# Editing a nanobody against a FeoA-like domain

An aspartate on a helix stood out at this binding site, where it formed an acidic patch with a glutamate about one turn away. The target was the ferrous iron transporter FeoA-like domain-containing protein from an Actinomycetes bacterium. All structures and binding changes here came from computer predictions, not measurements.

Target sequence: MVARIDERLGHPDRCPHGWPVDPEVEKAENRDLAPLSALEPGARATIVRLAEHDGDLLHWFYDQDLVPGREIEVRETQPAAGQVTVKLNGHERAIGEKAADGLFVRQTA

Starting nanobody: QVQLQQSGGGLVQAGGSLRLSCAASGRTKRVYAIGWFRQAPGKEREFVGGIKRRMGTTTYADSVRGRFTISRDDAKATVYLQMNSLKPEDTAVYYCATDLGGTPYLPEEDMDIWGQGTQVTVSS

In silico complex, binder last:
Amino acid sequence: MVARIDERLGHPDRCPHGWPVDPEVEKAENRDLAPLSALEPGARATIVRLAEHDGDLLHWFYDQDLVPGREIEVRETQPAAGQVTVKLNGHERAIGEKAADGLFVRQTA
Amino acid sequence: QVQLQQSGGGLVQAGGSLRLSCAASGRTKRVYAIGWFRQAPGKEREFVGGIKRRMGTTTYADSVRGRFTISRDDAKATVYLQMNSLKPEDTAVYYCATDLGGTPYLPEEDMDIWGQGTQVTVSS
Repeated sequence: MVARIDERLGHPDRCPHGWPVDPEVEKAENRDLAPLSALEPGARATIVRLAEHDGDLLHWFYDQDLVPGREIEVRETQPAAGQVTVKLNGHERAIGEKAADGLFVRQTA
Repeated sequence: QVQLQQSGGGLVQAGGSLRLSCAASGRTKRVYAIGWFRQAPGKEREFVGGIKRRMGTTTYADSVRGRFTISRDDAKATVYLQMNSLKPEDTAVYYCATDLGGTPYLPEEDMDIWGQGTQVTVSS
């Protein structure tokens, strides 16, 4: 029974929200990531990890399709409004600075 | 490598002002936010305030809000702490710090790189 359940779930090397299960892998990866809020307009990135400290924010990320593996582009930043305008799945939307702080991305361009 | 070099500080009368500087060198594009901390004699180090480089957002501890202002000069990779209306209880060693892991939250336990510290003494 345990072996069948484990086989069905697989042996994931990452938690569902993108964090490596191996601490050494996590530590090495940290060097390549940045919060989305730190990127310049025009930057393109892949979402790698989601902040887990706020369950409501995490739920909102999934509702907005802001999930690990998605390609995202920073279109504009509005510091006075505390917002970042992004392009995701071909559509633009504004997200708050708090949300952008919790999207850890690898910049691809 | 990132290094933080501090300058400013010294002795000032209560009610006076000082400006501290924190200049980053090395791989400065990895510095996403800078925090200021202070440690008075016999006390634990405490957060004073911080600034995010890209968004420019500042935060301040309640004890300094309205008296201290953080600003930046991106061309010089330098952050400033302007301290006005100084009180004797502001006497401390002040440190700037950053987290190379890229988090903008600035908790003390996550800070990887620290400046050397500068003494601020406010006399009554």

Numbering runs sequentially along each chain, without an antibody scheme. That aspartate was target D101, and the glutamate was E97. The binder's K52 formed salt bridges with both, while its CDR1 lay against target R31, A34, P35 and A38. Each variant was compared with the template, meaning the best design up to that point.

## Y32P

Y32P, in CDR1, left predicted binding about the same. The tyrosine had rested against target A34, P35 and A38, whereas proline reached only P35. Binder P104 also lost its packing, but binder R53 gained a salt bridge with target E40, which may have offset the losses.

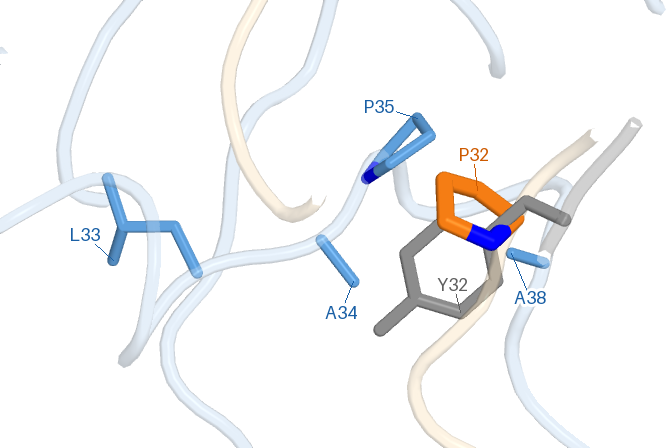
Y32P beside target A34, P35 and A38, with the old side chain gray, the new one orange and target residues blue. Dashes in these pictures mark polar contacts in a single prediction; the text goes by what most predictions agree on, which may be fewer bonds.

## Y105F

In CDR3, Y105F gave a comparable predicted binder. Tyrosine had packed against target D101 and hydrogen-bonded to its backbone. Phenylalanine, lacking the hydroxyl, only grazed target F104, so that hydrogen bond appeared dispensable.

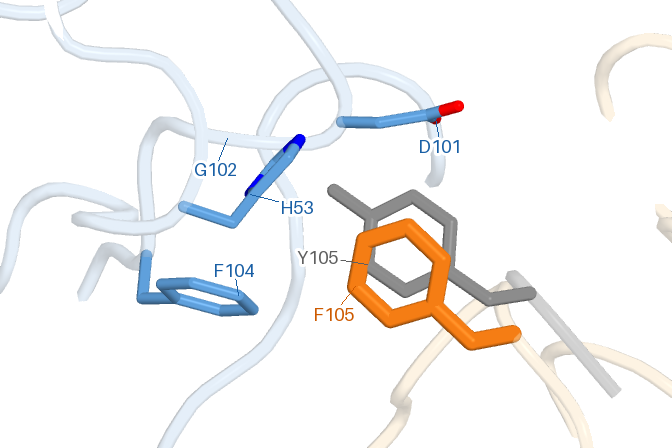
Y105F with target H53, D101, G102 and F104.

## G102A

G102A, also in CDR3, was predicted neither to strengthen nor to weaken binding. Glycine had only brushed target P35, while alanine settled against A34 and P35. Binder M55 picked up target T77 and binder P104 lost target P35, possibly an even trade.

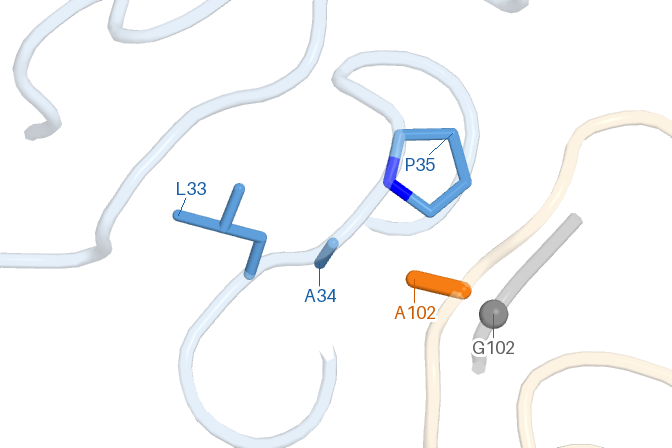
G102A with target L33, A34 and P35.

## G102S

Predicted binding held steady with G102S too. The small polar serine exchanged a glancing contact with target P35 for equally faint ones with N30 and F104, apparently adding little.

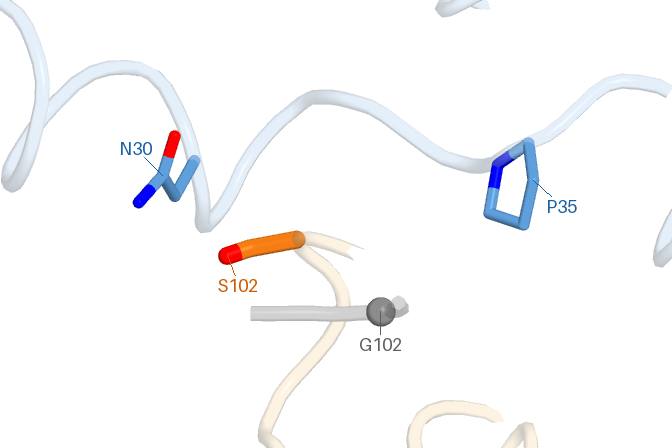
G102S with target N30 and P35.

## Y105R

Y105R was a far poorer predicted binder. Tyrosine had sat against target D101, but the variant could not be placed reliably, so its contacts were unknown. Since phenylalanine had been tolerated, the long, charged arginine was a likelier problem than the missing hydroxyl, despite the nearby aspartate.

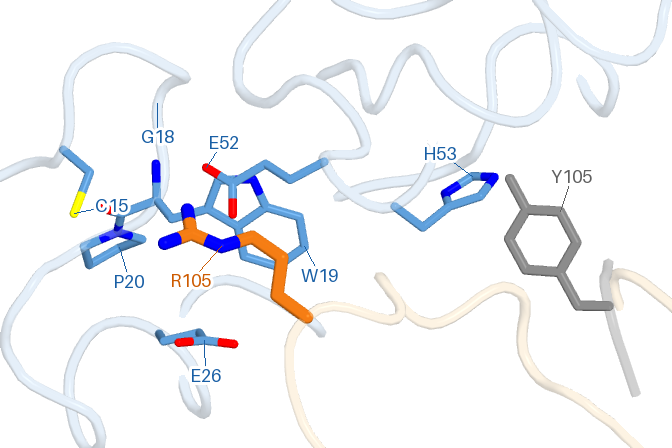
Y105R laid onto the template's pose, near target W19, E26, E52 and H53.

## G102L

The G102L variant was predicted to bind about as tightly as the template. Leucine reached well beyond glycine, covering target N30, L33, A34 and F104, and binder M55 gained target T77. The contacts did not explain why this extra hydrophobic packing brought no benefit.

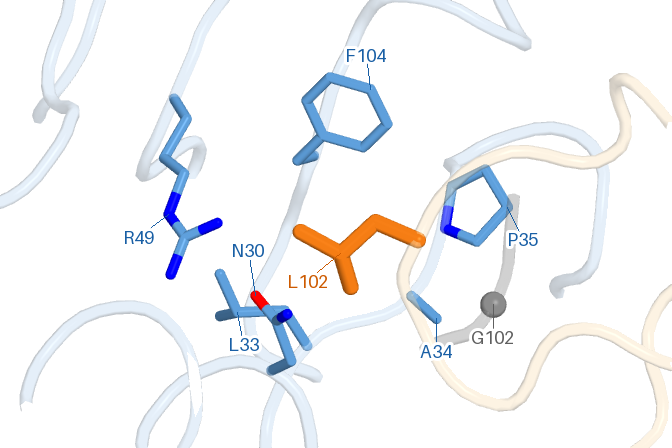
G102L with target N30, L33, A34, P35 and F104.

## K52R

K52R, in CDR2, was predicted to weaken binding greatly. Lysine had paired with target E97 and D101, whereas the arginine variant had no dependable binding arrangement. The positive charge was preserved, suggesting that the broader guanidinium group fitted this acidic patch poorly.

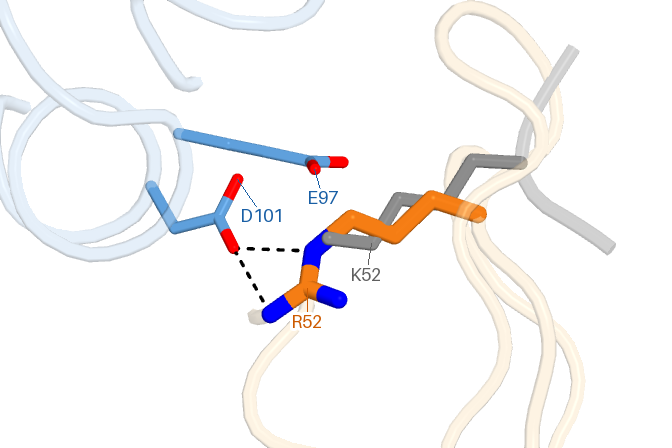
K52R with target E97 and D101.

## R30K

R30K, in CDR1, made little difference to predicted binding. Arginine had leaned against target R31, and lysine hydrogen-bonded to that residue's backbone instead. Either long, basic side chain seemed acceptable here.

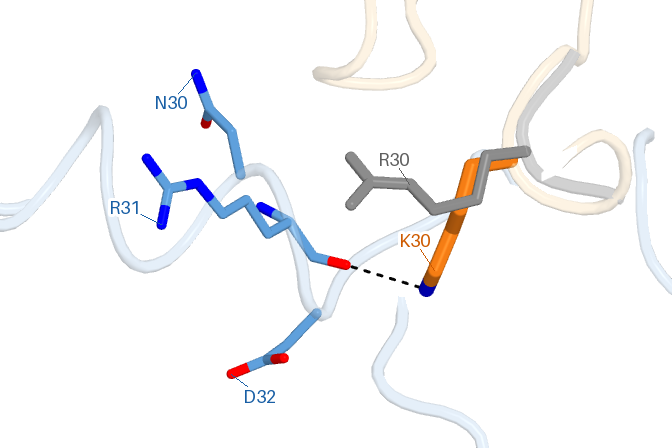
R30K with target N30, R31 and D32.

## M55Y

With M55Y in CDR2, the nanobody was predicted to bind more weakly. Methionine had nestled against target G82 and E97, and the variant's placement was uncertain. A rigid aromatic ring may have been unable to follow a surface that suited a flexible chain.

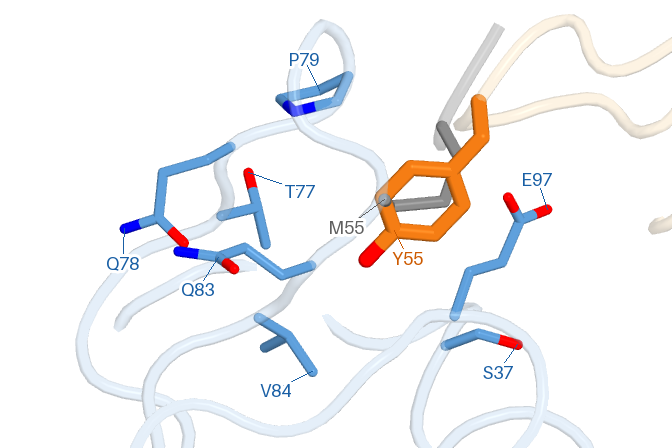
M55Y with target T77, P79, Q83 and E97.

## P104V

P104V, in CDR3, produced a better predicted binder and became the template. Proline had contacted target P35 and D101, while valine kept only D101, so added contact did not explain the gain. Replacing proline's ring with a small branched side chain may have let the loop settle more favorably.

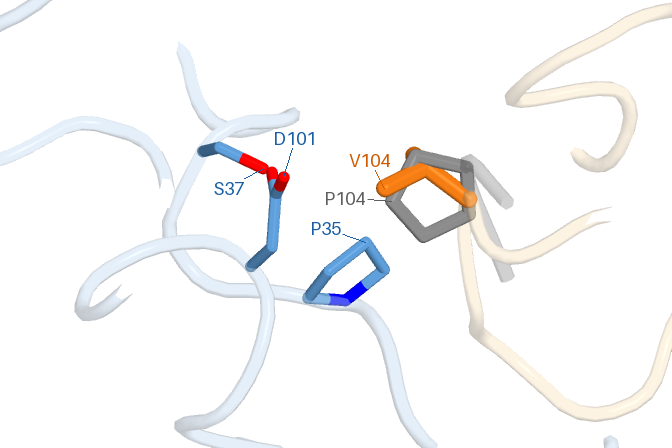
P104V with target P35, S37 and D101.

## Y105T

On the new template, Y105T left predicted binding essentially unchanged. Tyrosine had packed against target H53 and D101 and hydrogen-bonded to the target backbone at D101 and G102. Threonine made no lasting contact, and binder T103 lost target F104. Even the aromatic ring therefore seemed optional.

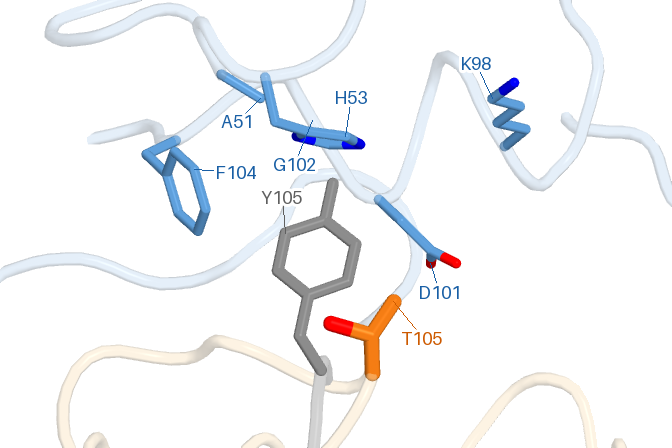
Y105T with target H53, D101, G102 and F104.

## K52H

The K52H variant was predicted to bind far more weakly. No trustworthy pose emerged to replace the one in which lysine bridged target E97 and D101. Histidine is shorter and mostly neutral, so together with K52R this suggested a need for both lysine's charge and its shape.

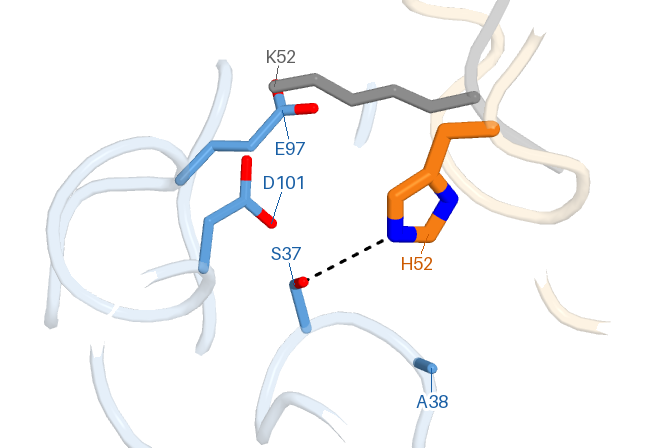
K52H with target S37, A38, E97 and D101.

## G101R

G101R, in the binder's CDR3, was predicted to weaken binding. Arginine packed against target N30, which glycine had only skimmed, but it came close to the positively charged target R49. Binder V104 lost its packing on target D101, and binder Y105 lost its hydrogen bond there. Repulsion and these losses probably outweighed a new hydrogen bond from binder R54 to target T77.

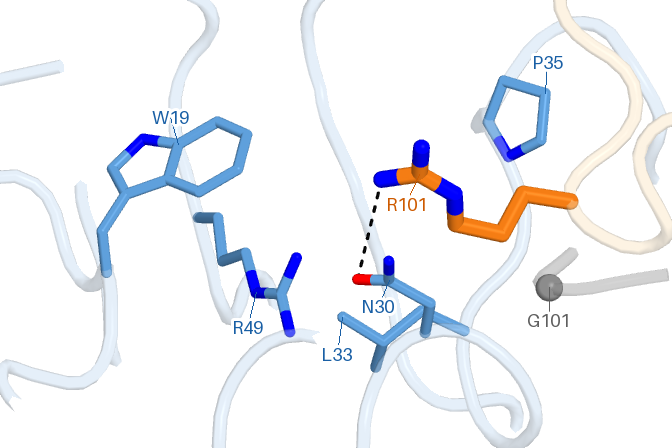
G101R near target N30 and R49, with the template laid onto the variant's pose.

## V104I

V104I gave a poorer predicted binder. Isoleucine lay against target P35 instead of D101, while binder Y105 lost its hold on D101 and binder T103 left target F104. The slightly larger side chain may have displaced this stretch of CDR3.

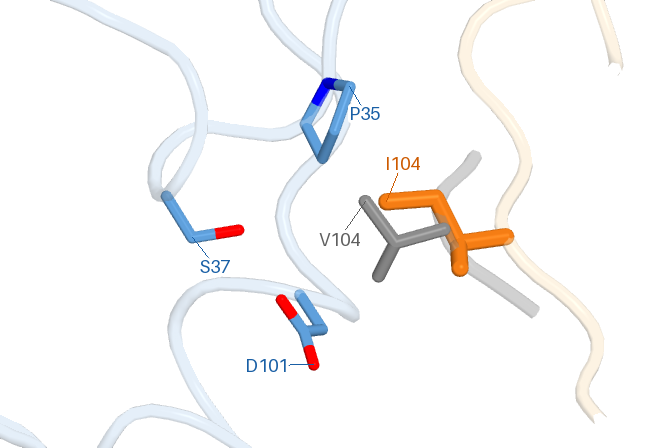
V104I with target P35, S37 and D101.

## R53T

R53T, in CDR2, was predicted to strengthen binding and joined P104V in the template. Neither side chain made a persistent target contact, and neighboring binder R54 lost its packing against target E40, so the contacts offered no explanation. One possibility was reduced crowding of positive charge beside binder K52 and R54.

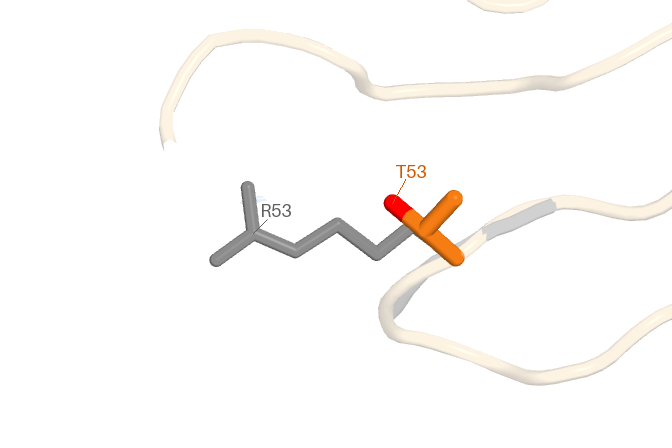
R53T, with no target residue close enough to be drawn.

## D99N

Adding D99N in CDR3 gave a variant predicted to bind more tightly, and the edit was kept. Neither residue engaged the target steadily, and binder T103 lost target F104, leaving the gain unexplained by contacts. Removing a negative charge might have suited the acidic site or altered the loop's conformation.

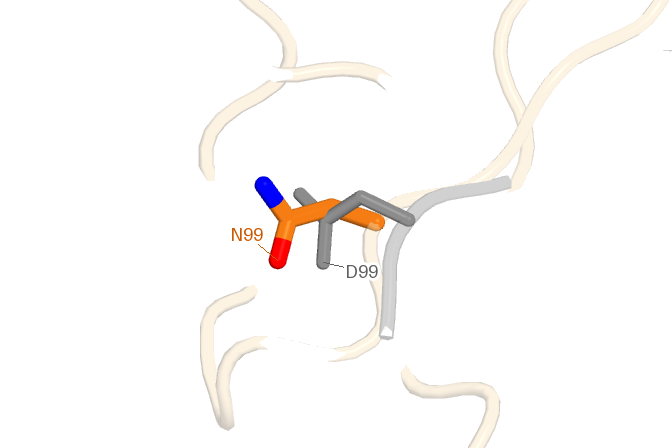
D99N, with no target residue near enough to show.

## P104V, R53T and D99N together

The best design overall carried these three edits and was a far better predicted binder than the starting nanobody, with a confidently modelled interface.

Final nanobody: QVQLQQSGGGLVQAGGSLRLSCAASGRTKRVYAIGWFRQAPGKEREFVGGIKTRMGTTTYADSVRGRFTISRDDAKATVYLQMNSLKPEDTAVYYCATNLGGTVYLPEEDMDIWGQGTQVTVSS

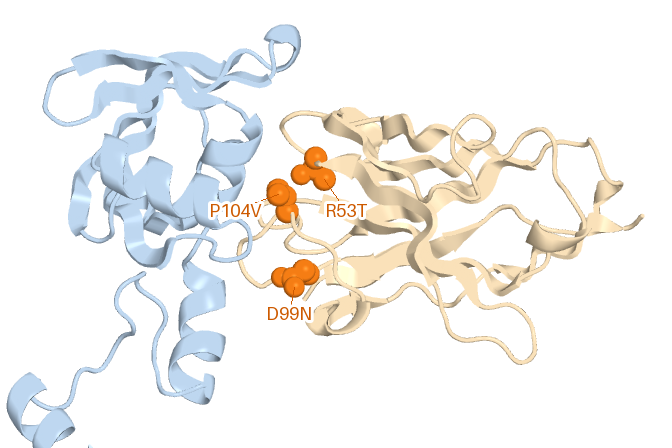
The final complex, with the target pale blue, the binder pale orange and the side chains changed by R53T, D99N and P104V as orange spheres.

## What this target wanted from a binder

Above all, the predictions favored lysine at binder position 52, paired with target E97 and D101. Around it, binder T57 hydrogen-bonded to E97, and flexible M55 fitted against target P79, G82 and E97. At binder position 104, valine was preferred to proline or isoleucine, and it finished against target P35 and D101. Neutral polar residues were favored at binder positions 53 and 99, although neither made steady contact.

Binder R30, Y32 and Y105 lined the rest of the interface but each tolerated a substitution, and extra packing from binder position 102 earned nothing. The predictions argued against replacing binder K52, even with arginine, against tyrosine at 55 or isoleucine at 104, and against arginine at 101 or 105, however acidic the site looked.